User: The target is the cell division protein ZapC from Catenovulum: MLQAKADWYWFYDLESHTLRLNMTEFTFVTACKASKLLPNAKQTQSFNVADNQSYCEFYAVIEEQLGLSEAACVQIALNAVAQTKFVRPEQPKSWYFVPQKHAHKRTMFEQVVLLQSQYASAEFLILEENKDCANLMLLSKSLQLDERKIMKQFECIKVLQDRISSLPKSTITRGKYQA

The starting design is a 72-residue minibinder: MKTFRISYDESKPAPDFSGASPRVRSLLERMAHYARALGLDARLEIKVPDEDVEELERELRGSEALRAERLS

How does it sit?

Model: All structures and outcomes here are computed, so any statement about binding is a prediction. The binder's second strand pairs with the target's strand at Thr27 and Val29. Binder residues Ile6, Met31, Tyr34, Leu44 and Ile46 gather around target Phe26, while Leu38, on the first helix, reaches target Phe28, Val74 and Gln75. Salt bridges join binder Arg30 to target Glu25 and binder Glu45 to target Arg20.

User: What do L38V and R43F do?

Model: The modelled interface deteriorates. Phe43, in the binder's loop, adds side-chain contact with target Val29, but Val38 loses target Val74 and Gln75, probably because valine is too short.

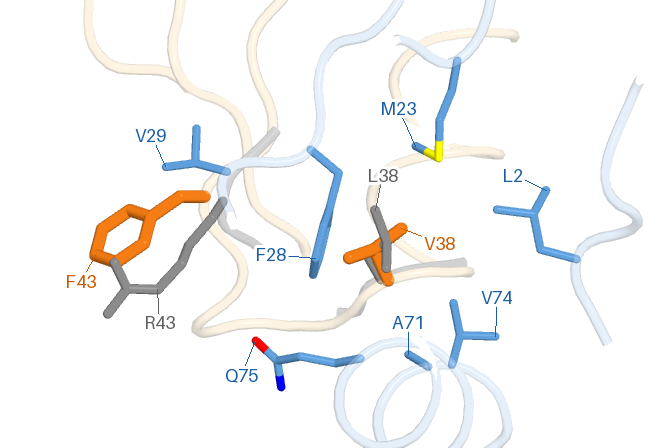
L38V and R43F near target Phe28, Val29 and Gln75, with old side chains gray, new ones orange and target residues blue. In every panel, a dashed line is a polar contact in that particular model; the discussion ignores those that don't recur across predictions.

User: What about I6K, Y34H, A37I and D41E?

Model: The modelled interface deteriorates sharply, and no reliable pose emerges. Binder Ile6 and Tyr34 normally cover target Phe26, so more polar replacements may disrupt that patch, though the four changes cannot be separated.

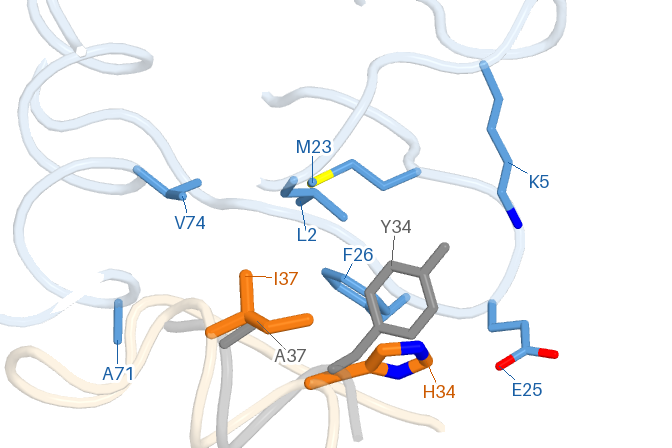
Y34H and A37I near target Leu2, Met23 and Phe26.

User: And G39S with D41E, in the loop?

Model: This design's modelled interface deteriorates badly. Glu41 gains a salt bridge to target Lys141, but binder Tyr34 and Leu38 lose side-chain contact with target Met23 and Gln75, respectively. Giving up glycine's flexibility may reshape the loop.

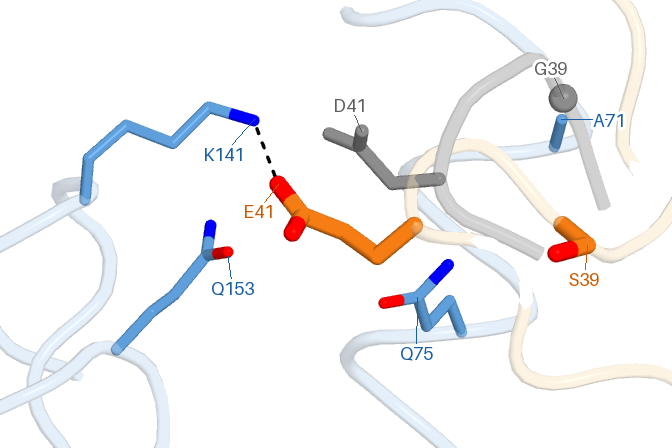
G39S and D41E near target Ala71, Gln75 and Lys141.

User: How do R30F and E45Q fare?

Model: The modelled interface deteriorates greatly, leaving the binder's placement uncertain. Both replacements remove a charge, so the likely cause is losing the salt bridges to target Glu25 and Arg20.

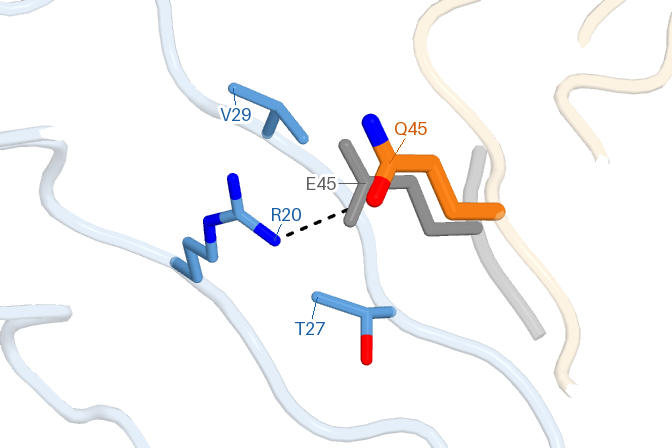
E45Q near target Arg20, Thr27 and Val29.

User: What happens with E29D, H33E, I46V and K47E?

Model: The modelled interface improves, and this design becomes the parent sequence. Val46 keeps target Phe26 but leaves Glu25, and the other replacements make no lasting contact. Binder Tyr34 gains a hydrogen bond to target Lys5, and Ala37 meets target Leu2. The helix may sit better, but no single replacement can take the credit.

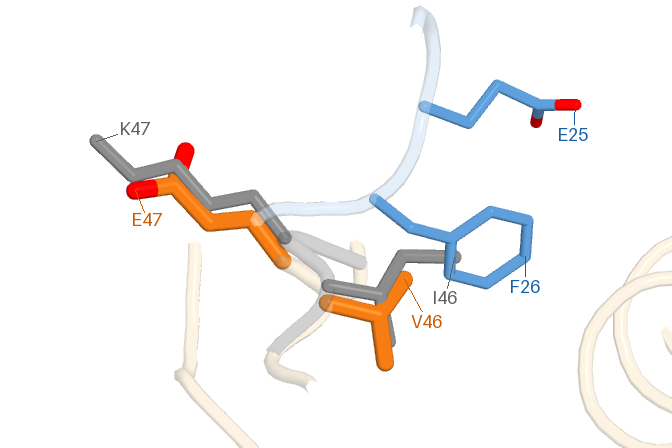
I46V and K47E near target Glu25 and Phe26.

User: What about E10L and A42L, both in loops?

Model: Here the modelled interface deteriorates steeply. Leu10 only grazes target Ser69, and Leu42 finds no stable partner. Binder Leu38 and Asp41 lose their backbone hydrogen bonds to target Gln75, suggesting that the loop shifts.

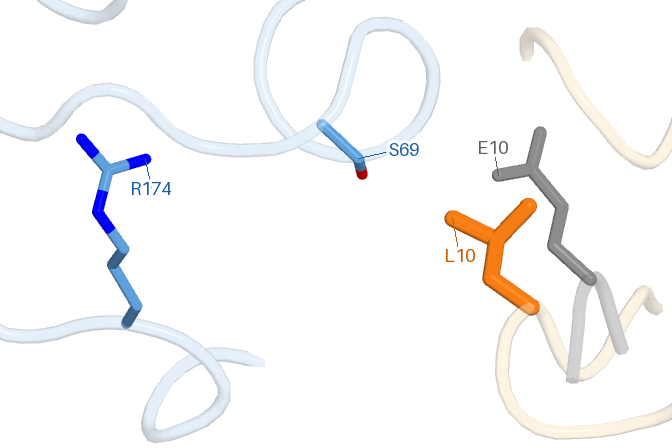
E10L near target Ser69 and Arg174.

User: And D41S with L44M?

Model: The modelled interface deteriorates. Met44 adds target Met23 to its Phe26 contact, but Ser41, though hydrogen-bonded to target Gln75, loses aspartate's hold on target Ala179. Binder Leu38 also loses its backbone bond to that glutamine.

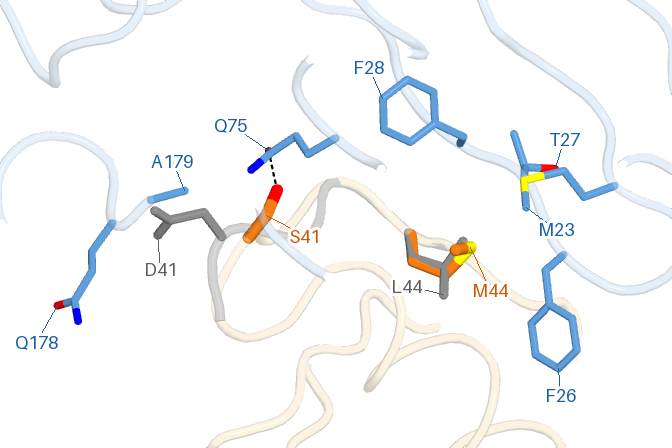
D41S and L44M near target Met23, Phe26, Gln75 and Ala179.

User: What follows from D29R and L40D?

Model: With these, the modelled interface deteriorates. Neither new side chain holds the target, whereas Leu40 brushes target Ala179 in the parent sequence. The effect looks indirect: binder Ala37 leaves target Leu2, and Asp41 loses its backbone bond to target Gln75.

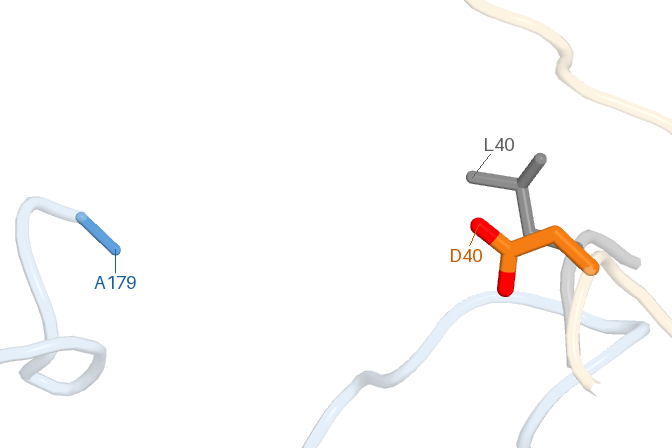
L40D near target Ala179.

User: How about E10D and E69V?

Model: The modelled interface improves, so both enter the parent sequence. Neither position, in a loop and the third strand respectively, steadily touches the target before or after. Binder Asp41 gains a salt bridge to target Lys141, but the contacts do not explain how these replacements help.

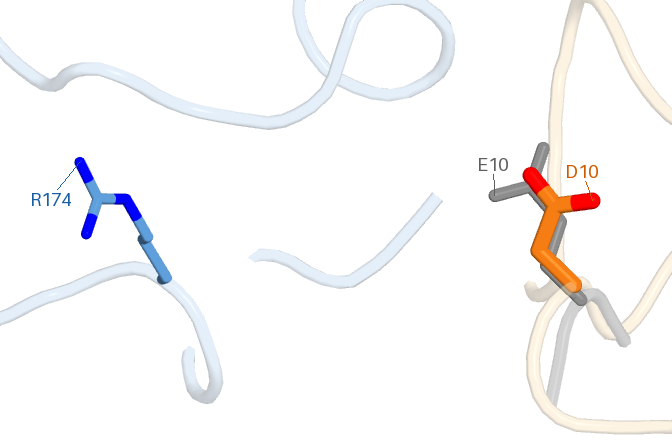
E10D near target Arg174.

User: What do D41T and R43E do?

Model: The modelled interface is essentially unchanged, and the parent sequence stays. Thr41 hydrogen-bonds to target Gln75 but gives up the Lys141 salt bridge, while Glu43 keeps the backbone pairing with target Val29. New contacts from binder Ala42 to target Gln75 and Leu44 to target Phe28 may offset the losses.

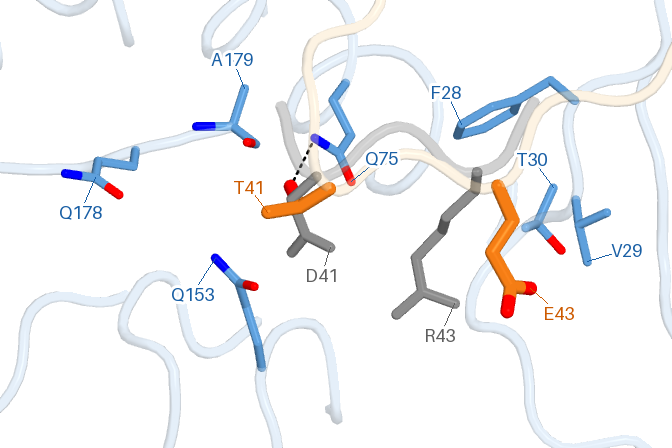
D41T and R43E near target Phe28, Val29 and Gln75.

User: And D41Y with R43N?

Model: The modelled interface improves, making this the parent sequence. In place of aspartate's salt bridge, Tyr41 lies against target Gln75, Phe154, Tyr177, Gln178 and Ala179, and hydrogen-bonds to the Tyr177 backbone. Asn43 keeps the strand pairing and adds hydrogen bonds to target Gln75 and the Val29 backbone. A broad ring and a short amide plausibly both suit this mixed polar and nonpolar surface.

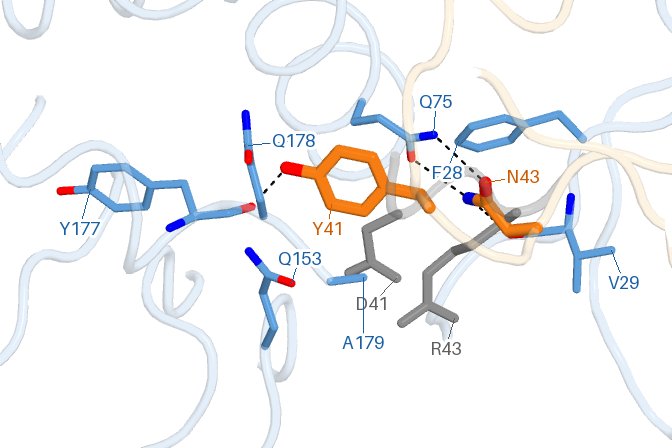
D41Y and R43N near target Val29, Gln75, Tyr177 and Ala179.

User: What about L27I and L38I, in the first helix?

Model: The modelled interface deteriorates markedly. Ile27 loses a faint touch on target Glu25. Ile38, like valine earlier, keeps only target Phe28. Both branch next to the backbone, so leucine's shape may matter more than its size.

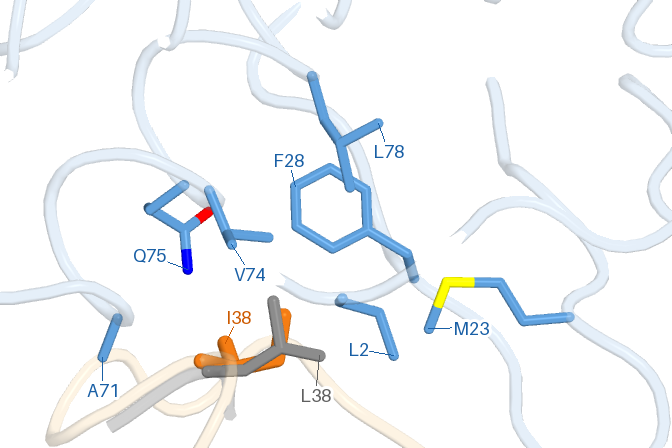
L38I near target Phe28, Val74 and Gln75.

User: How do Y34W, R36Q, Y41F and E45L fare?

Model: Together, they make the modelled interface deteriorate severely. Trp34 keeps tyrosine's nonpolar contacts but loses the bond to target Lys5, and Gln36 no longer skims target Ala71. Phe41, lacking a hydroxyl, retains only target Ala179, and Leu45 cannot form the salt bridge to target Arg20. The lost polar bonds probably share the blame.

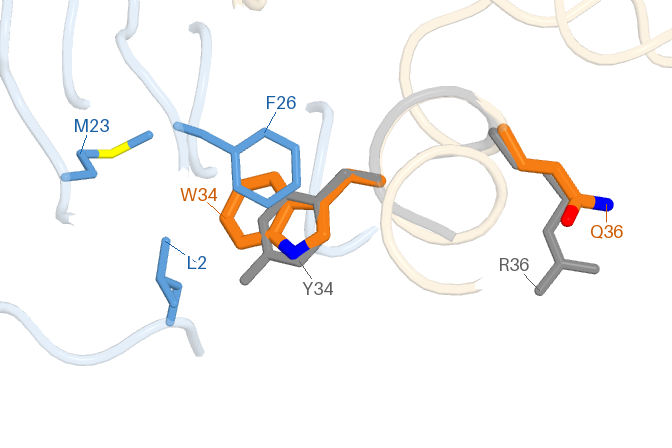
Y34W and R36Q near target Leu2, Met23 and Phe26, with the old binder laid onto the new pose.

User: And R30Q with L44M?

Model: The modelled interface deteriorates substantially. Gln30 trades the salt bridge to target Glu25 for contact with Phe26. Met44 touches more of the target, but binder Leu38 loses its backbone bond to target Gln75, as in the earlier Met44 design. Methionine may nudge the helix aside.

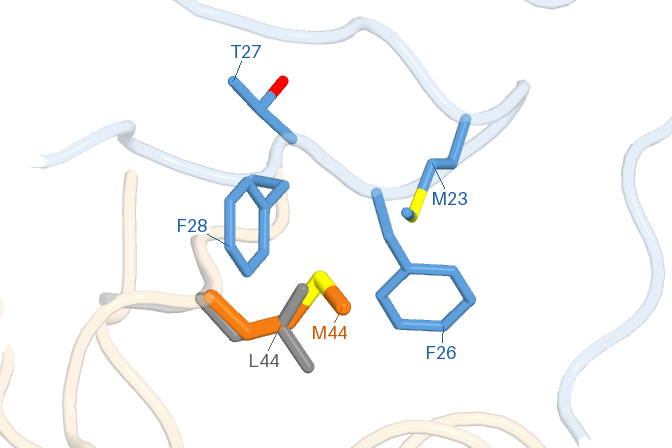
L44M near target Met23, Phe26 and Thr27.

User: What happens with M31Q and L44N?

Model: The modelled interface deteriorates heavily, with no trustworthy binding arrangement. Both original side chains rest against target Phe26, and polar amides are probably poor substitutes around that ring.

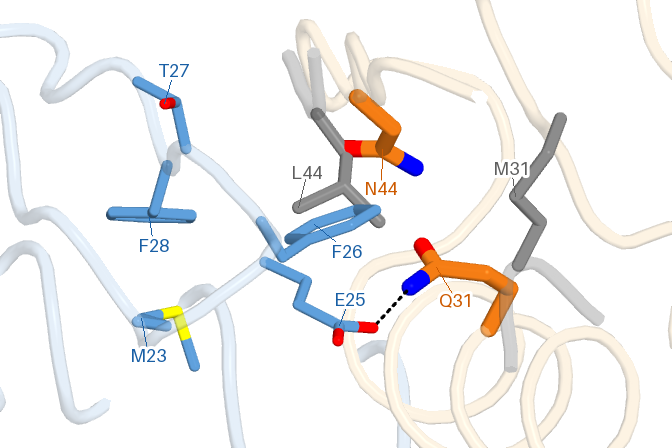
M31Q and L44N near target Met23, Phe26 and Phe28.

User: What about E45Q and V46F, in the second strand?

Model: The modelled interface deteriorates drastically, and the pose cannot be trusted. Gln45 lacks the charge that pairs with target Arg20, and Phe46 may crowd target Phe26 where valine fits. Both designs containing E45Q lose a dependable pose, although neither tests it alone.

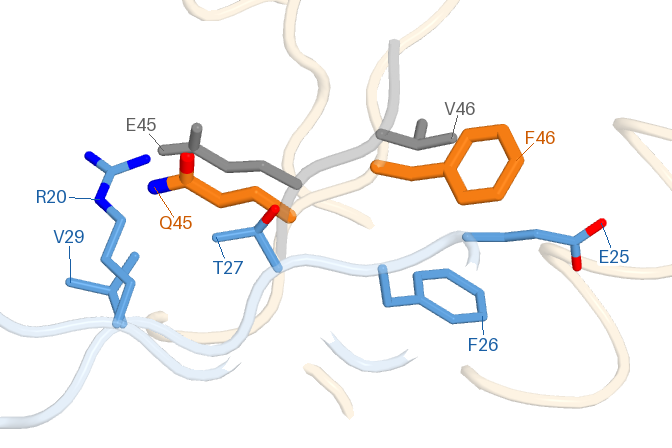
E45Q and V46F near target Arg20, Glu25 and Phe26.

User: Which design is best overall?

Model: The one carrying E10D, E29D, H33E, D41Y, R43N, I46V, K47E and E69V, whose modelled interface is confident and improves greatly on the start: MKTFRISYDDSKPAPDFSGASPRVRSLLDRMAEYARALGLYANLEVEVPDEDVEELERELRGSEALRAVRLS

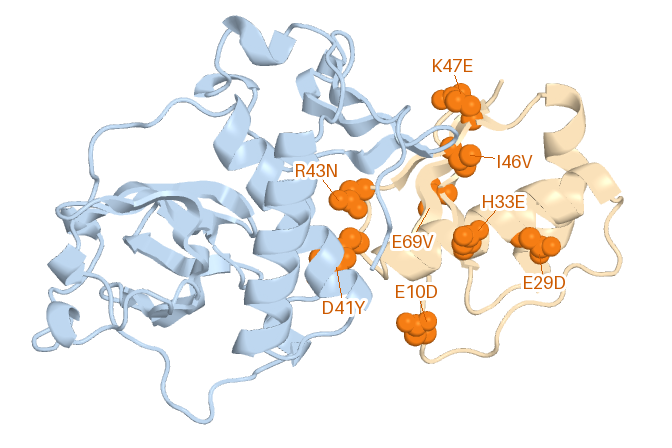
The final complex, with the target pale blue, the binder pale orange and side chains that differ from the start as orange spheres.

User: What does this target want from a binder?

Model: The predictions favor nonpolar cover for target Phe26 from binder Ile6, Met31, Tyr34, Leu44 and Val46, with Leu38 reaching target Phe28, Val74 and Gln75. They favor backbone pairing with target Thr27 and Val29, plus a positive charge at binder position 30 and a negative one at 45, facing target Glu25 and Arg20. Binder Tyr34 and Tyr41 combine ring contact with hydrogen bonds to target Lys5 and Tyr177, while Asn43 links target Val29 and Gln75.

Since the replacements come in groups, the cautions are inferences. The predictions argue against polar side chains around target Phe26, valine or isoleucine at binder position 38, neutralizing the charges at 30 and 45, and changes that pull the binder's helix and loop away from target Gln75.